Scientist: The target is a MaoC-like domain-containing protein from Massilia, possibly just one domain of it. Our starting design is an 83-residue minibinder.

Target: MAPASLAHVPALPAMGVITLLRALFKRPQPHPATLPELTTDYRLDQLPMDDIVRYRAAFGFTGEHVPLTWWYLLAQRAHLATMLDPAFPYRIAGLVHMDNILVAHSRIAPRQPLLVRTVLRLLPPSSSGALRCVLETSGSADGAPIFTCTSTYLVRRGTRSGAKPPETEFLPHGTTVARWQLDAASGRRYARLSGDWNPIHLYAWSARLMGMGAPIIHGMHTLASSCAALENASGRHATHIDCRFRAPVMLGSLVTLRTEDGAGGFLVEAGGQASMTGNCTLRGQV

Starting binder: NTDDEFWDAILDFFDKVDEELEKLRANPDSGDASSNKAKVKKKIAKLIVDFLKKISSDDDLREATEFLADFVEAILDFFIDEF

A model of the two together, with the target as the first chain:
Amino acid sequence: MAPASLAHVPALPAMGVITLLRALFKRPQPHPATLPELTTDYRLDQLPMDDIVRYRAAFGFTGEHVPLTWWYLLAQRAHLATMLDPAFPYRIAGLVHMDNILVAHSRIAPRQPLLVRTVLRLLPPSSSGALRCVLETSGSADGAPIFTCTSTYLVRRGTRSGAKPPETEFLPHGTTVARWQLDAASGRRYARLSGDWNPIHLYAWSARLMGMGAPIIHGMHTLASSCAALENASGRHATHIDCRFRAPVMLGSLVTLRTEDGAGGFLVEAGGQASMTGNCTLRGQV
Amino acid sequence: NTDDEFWDAILDFFDKVDEELEKLRANPDSGDASSNKAKVKKKIAKLIVDFLKKISSDDDLREATEFLADFVEAILDFFIDEF
Repeated sequence: MAPASLAHVPALPAMGVITLLRALFKRPQPHPATLPELTTDYRLDQLPMDDIVRYRAAFGFTGEHVPLTWWYLLAQRAHLATMLDPAFPYRIAGLVHMDNILVAHSRIAPRQPLLVRTVLRLLPPSSSGALRCVLETSGSADGAPIFTCTSTYLVRRGTRSGAKPPETEFLPHGTTVARWQLDAASGRRYARLSGDWNPIHLYAWSARLMGMGAPIIHGMHTLASSCAALENASGRHATHIDCRFRAPVMLGSLVTLRTEDGAGGFLVEAGGQASMTGNCTLRGQV
Repeated sequence: NTDDEFWDAILDFFDKVDEELEKLRANPDSGDASSNKAKVKKKIAKLIVDFLKKISSDDDLREATEFLADFVEAILDFFIDEF
């Protein structure tokens, strides 16, 4: 039962079938007004511990803390609910996850209720006209911060704006921490675990249905795999992880995680490309 | 529960479509490519009909019916373009 201070806060919607269908088929407004800052508040009455246990097992997280990347699964539920607000004038299907920051603050007891607050802002257009939105989701319990998740999505691509100098050749570097082999079913397995059933992750033909040339793994599967590997290699747990998604990772790829030195930077490669870069702060165990 | 049953139905449908499309890739020189396309189209059409019957007849899946037309249109448009 939620405490009295949260009694009027609606429950956080699940990533259910109806919500996903509404998101997939939401039509953009033809002449979108200036988007106001959107704020939503939702209540989670208790942590879904069975789901968290399955998530740990799927990625090889050890210990009993909530995996840092699991908090994105709650944030994503709040993101969809917030973007389904009629005031959000853009298509949800086809959003591109650009980067993500996750921070763990205080611990929470499994039965302690959580206030999940999301603030959605549209960033100023880039010089090429690209539009991005930022969703900052925070969880708090009895006024104490529990987690923060900041996600940036590309809403509308920019136009080409002239010739760029050739990019510097990418040379892989750093120490290999882990490798994992994706198979044709990896996206479907993560979809069942996360509730993110976007067809771009499921089958070759369903990816083509959505305008993608080939099926790709969820970016947040890559981050979760990386986070678990970094924790396991160090014997510590992550309290901060951030990433930028640089290239899609195809189903069937061998994915390689490298660290650059001792400073917390990491790089993920697949298919001969840097697919993700980021930083991780690890704390704590003996 | 209703969400798991729905996703199981979707995955079963998508799996079967994927298997049929793989037959075209596996036998590109099977002597009559036009006949193979026609056979695959008929099987996919049956899979679509069977899926629609399952969604329409199951009380637990009834709430998805408001999206059924959009879903069918997207699927049909894709297969029209493929064939």

Where does it sit?

Colleague: Mainly its first and third helices cover two largely hydrophobic stretches of the target, V17 to F25 and W197 to L209, with arginines nearby. Every structure and binding effect here is computed, not measured.

Scientist: The first trial is F14W, in the binder's first helix. The phenylalanine packs against the target's Y203, W205 and S206, with a backbone hydrogen bond to W205. What happens?

Colleague: Predicted affinity decreases, and no reliable pose emerges. The larger ring system may not fit, so we keep the starting design.

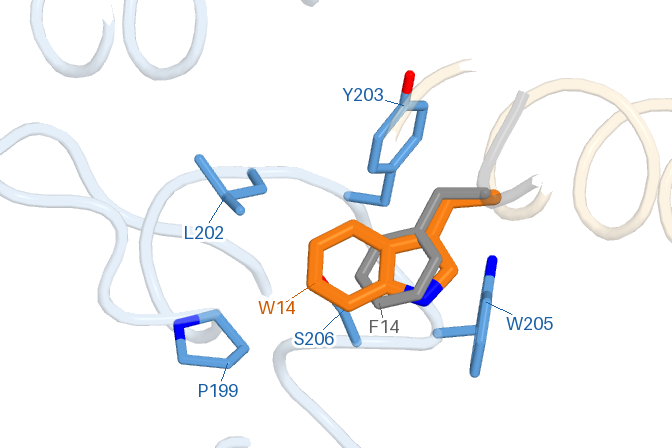
F14W beside P199, L202, Y203, W205 and S206, with the old side chain gray, the new one orange and target residues blue. The close-ups each come from a single predicted structure, whose polar contacts are dashed; only those that persist from model to model count as bonds in the text.

Scientist: What about A74M, in the third helix? The alanine only grazes the target's L209.

Colleague: Computed binding goes up. Methionine reaches both F25 and L209, probably filling a hydrophobic gap between the two stretches. This design becomes the current lead.

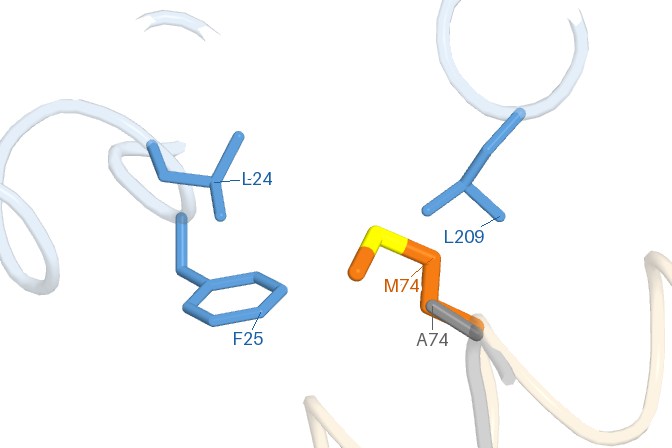
A74M with the target's L24, F25 and L209.

Scientist: The binder's D18, in the first helix, rests on the target's Y203 and W205. How does D18N fare?

Colleague: Predicted affinity decreases sharply, so we drop it. Asparagine keeps those partners, and the binder's F71 gains contact with F25. The contacts don't explain the loss, though the missing negative charge may matter.

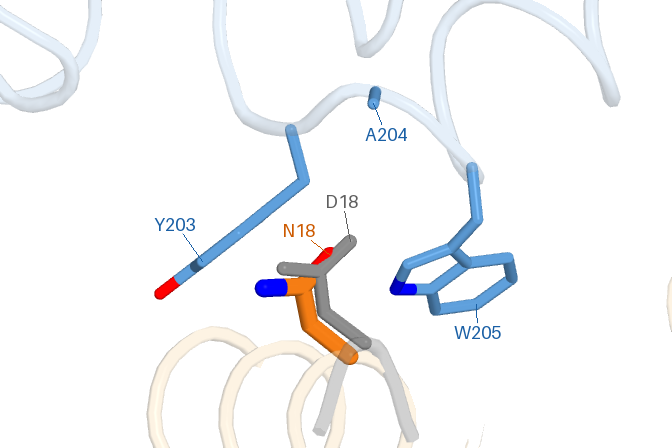
D18N with the target's Y203, A204 and W205.

Scientist: And F78D? That third-helix ring lies against the target's W205, R208 and L209.

Colleague: Computed binding goes down a long way. Aspartate holds no lasting contact, even with R208 nearby, and the binder's F14 loses S206, among other shifts. A short, charged group probably cannot cover this largely nonpolar surface.

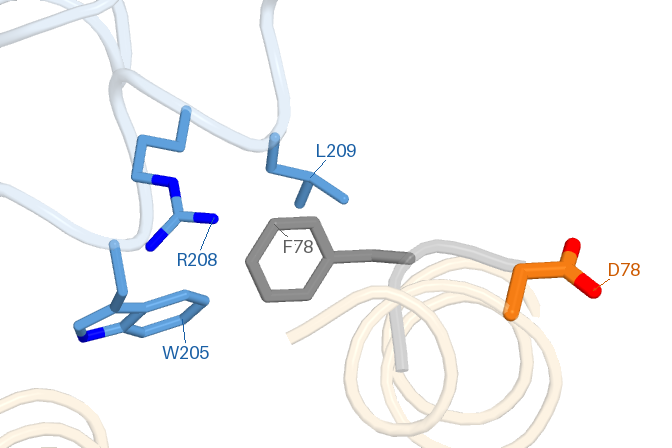
F78D with the target's W205, R208 and L209.

Scientist: Suppose the same phenylalanine becomes tyrosine, F78Y.

Colleague: Again predicted affinity decreases steeply, this time without a dependable pose. Tyrosine adds only a hydroxyl, so the spot may lack room or tolerate polar groups poorly. F78 stays.

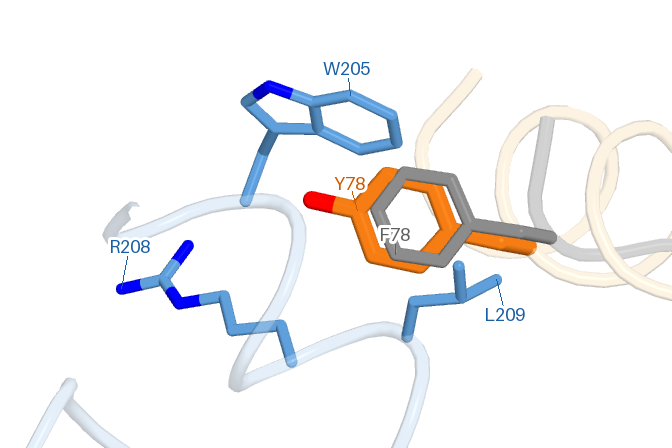
F78Y with the target's W205, R208 and L209.

Scientist: In the first helix, L11 touches the target's R188, W197 and Y203, with a backbone hydrogen bond to Y203. What does L11V do?

Colleague: Computed binding goes down. Valine keeps W197 and the hydrogen bond but no longer packs against R188 or Y203. Other contacts shift too, but shorter reach and valine's weaker liking for helices are plausible causes. We keep leucine.

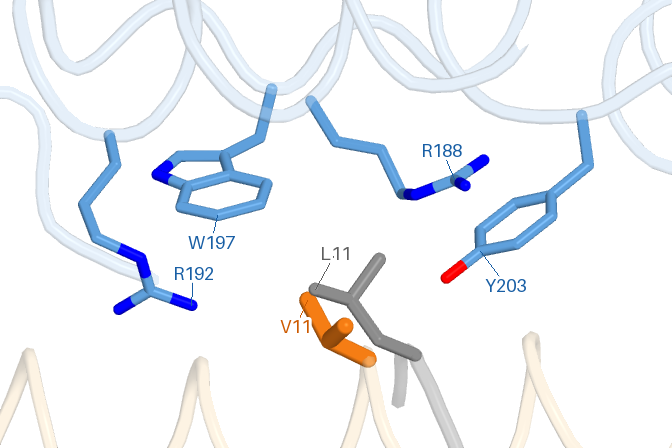
L11V with the target's R188, R192, W197 and Y203.

Scientist: How about F14P, replacing the ring that meets the target's Y203, W205 and S206?

Colleague: Predicted affinity decreases greatly, and the binder's placement is uncertain. Proline removes the aromatic surface and lacks the backbone NH that a helix needs, so both packing and fold may suffer.

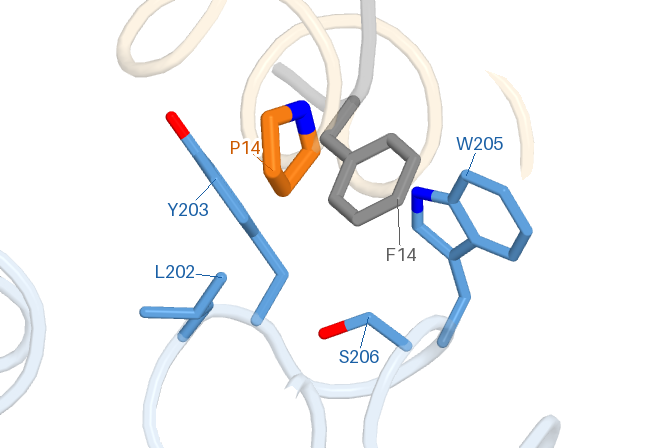
F14P laid onto the earlier design's pose, with the target's L202, Y203, W205 and S206.

Scientist: The binder's E63, in the third helix, leans on the target's I18. What if E63K reverses its charge?

Colleague: Computed binding stays about level. Lysine has no consistent partner, while the binder's F71 picks up F25. Position 63 seems to contribute little, and the current lead stands.

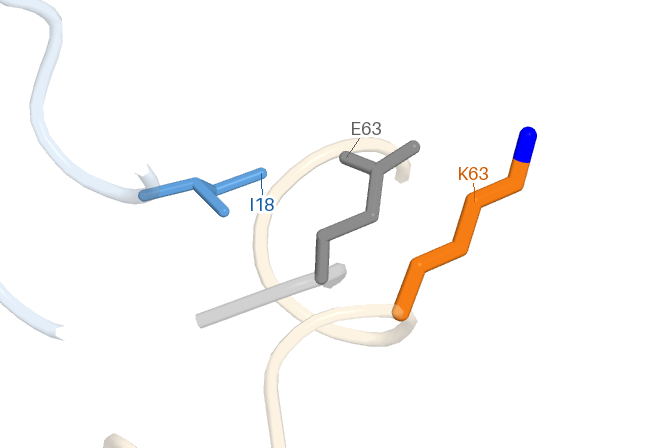
E63K with the target's I18.

Scientist: In the current lead, D4 near the binder's N-terminus forms a salt bridge with the target's R192. What comes of D4Q?

Colleague: Predicted affinity decreases. Neutral glutamine makes no stable contact, and although the binder's F71 again meets F25, that apparently cannot make up for the lost charge pair. D4 remains.

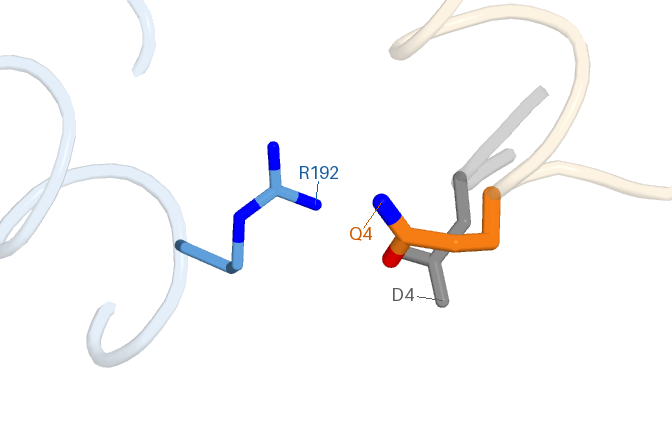
D4Q with the target's R192.

Scientist: Take D70W, in the third helix. The aspartate packs against the target's F25 and pairs with R27.

Colleague: Computed binding goes down heavily, with no trustworthy pose. Tryptophan cannot form the salt bridge and may also crowd F25. We keep aspartate.

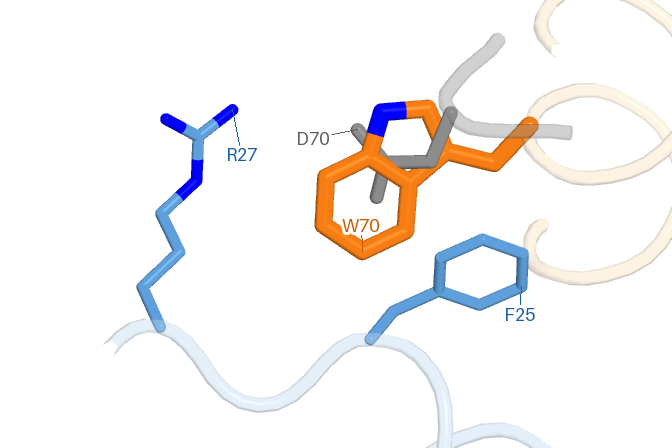
D70W with the target's F25 and R27.

Scientist: And D3S, at the start of the first helix, where aspartate touches the target's V17?

Colleague: There is a large decrease in predicted affinity, so D3 stays. Serine just brushes G16, and the neighboring D4 loses its salt bridge with R192. The substitution may unsettle how this helix end sits.

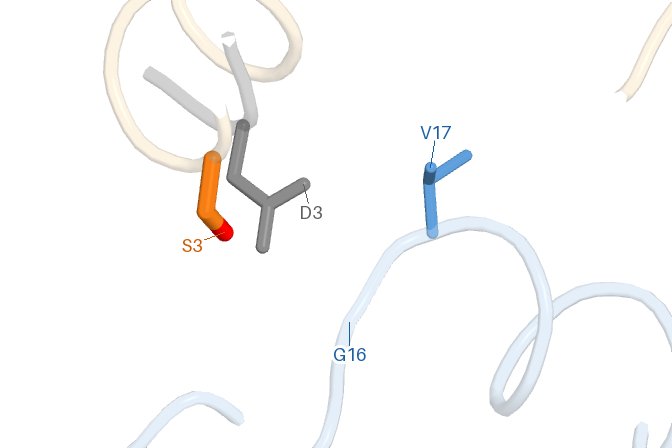
D3S with the target's G16 and V17.

Scientist: What does E63L do to the glutamate's contact with the target's I18?

Colleague: Computed binding is essentially unchanged. Leucine still packs against I18, but as with lysine, the position seems fairly indifferent to chemistry. The current lead keeps glutamate.

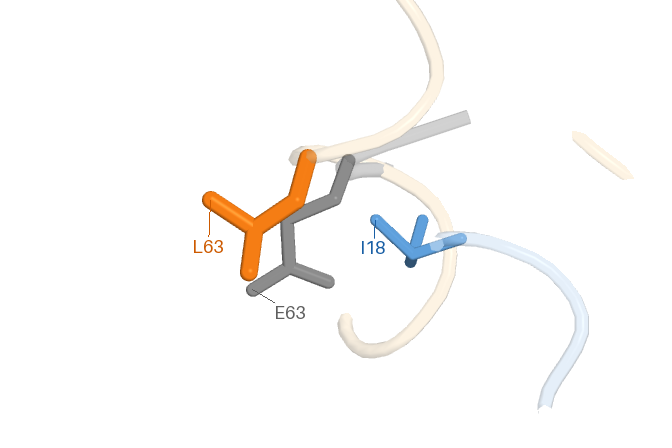
E63L with the target's I18.

Scientist: Consider D18L, where aspartate lies against the target's Y203 and W205.

Colleague: Predicted affinity decreases substantially, and no convincing pose appears. Asparagine and leucine both remove the charge, which suggests the carboxylate matters despite its aromatic neighbors. We retain D18.

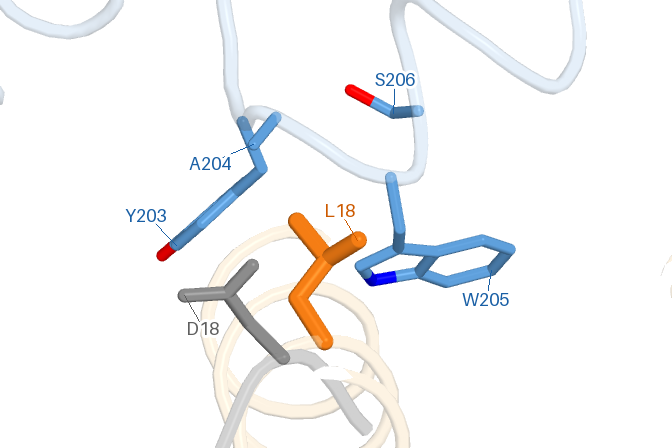
D18L laid onto the earlier design's pose, with the target's Y203, A204, W205 and S206.

Scientist: How does F14H fare, in place of the phenylalanine on the target's Y203, W205 and S206?

Colleague: Computed binding goes far down, leaving the pose unresolved. Histidine is smaller and more polar. Taken with tryptophan and proline, that suggests the site wants a nonpolar ring of phenylalanine's size.

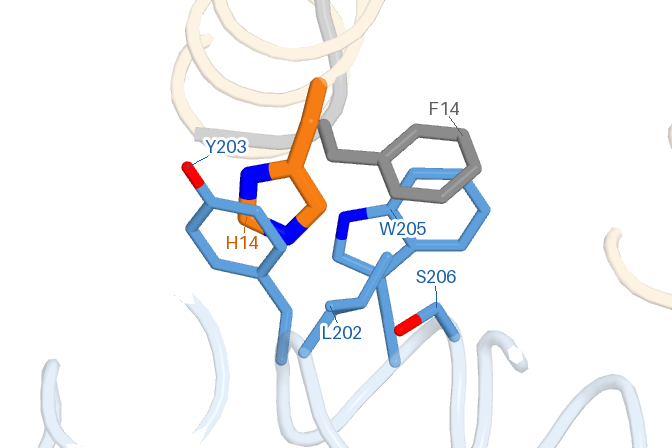
F14H with the target's L202, Y203, W205 and S206.

Scientist: The binder's W7, in the first helix, packs against the target's V17, L20 and W197. What about W7A?

Colleague: Predicted affinity increases greatly, making this the current lead. Alanine sits against R192 and W197, while the binder's F6 gains G16 and L20, and its I10 gains W197. Some contacts go, including D3 with V17, D18 with Y203, and L11's hydrogen bond. The tryptophan's bulk may have kept its neighbors from settling onto the target.

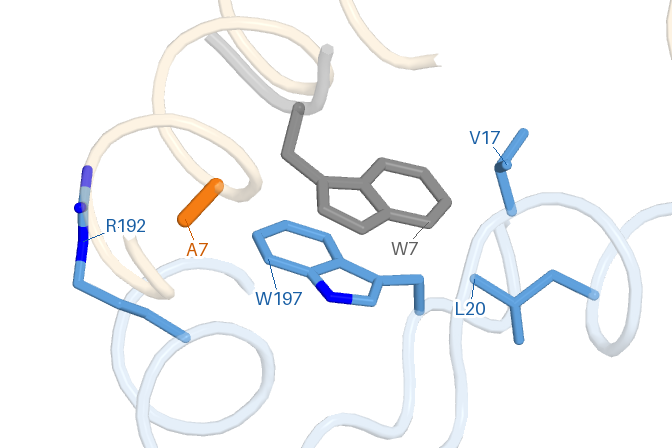
W7A with the target's V17, L20, R192 and W197.

Scientist: With I10 now resting on the target's W197, what does I10F do?

Colleague: Computed binding goes down sharply, so isoleucine stays. Phenylalanine keeps W197 and adds L202, but the binder's F6 loses L20 and its F14 loses P199. The bigger side chain probably displaces its neighbors.

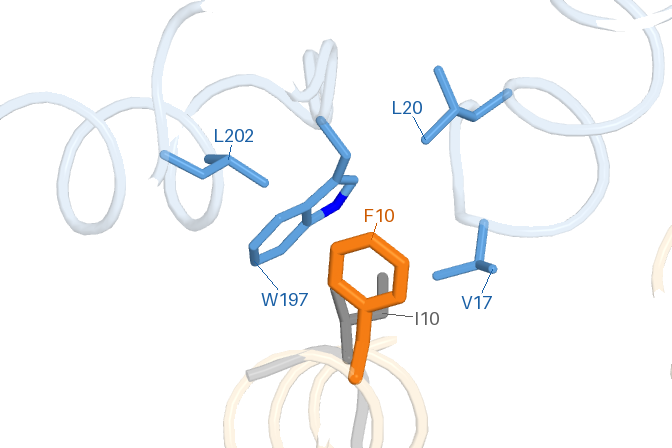
I10F with the target's V17, L20, W197 and L202.

Scientist: Which design comes out best overall?

Colleague: The one carrying A74M and W7A. Its predicted affinity is far above the starting design's, and its interface is modelled with confidence.

Final binder: NTDDEFADAILDFFDKVDEELEKLRANPDSGDASSNKAKVKKKIAKLIVDFLKKISSDDDLREATEFLADFVEMILDFFIDEF

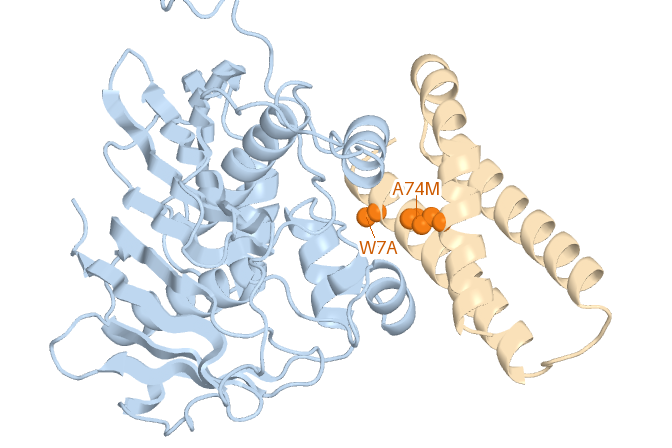
The final complex, with the target pale blue, the binder pale orange, and the side chains changed by W7A and A74M as orange spheres.

Scientist: So what does this target want from a binder?

Colleague: The predictions favor well-fitted nonpolar side chains: phenylalanine at binder positions 14 and 78 around the target's W205, leucine at 11 and isoleucine at 10 on W197, and methionine at 74 spanning F25 and L209. Position 7 does better with little alanine than with tryptophan, apparently letting F6 and I10 pack.

They also favor aspartates at 4 and 70, paired with the target's R192 and R27, and at 3 and 18 for less clear reasons. Position 63 tolerated both substitutions tried, though it pairs with R22 in the final design. Avoid extra bulk at 7, 10 and 14, a shorter side chain at 11, polar groups at 14 and 78, proline within the first helix, and removing those aspartates' charges.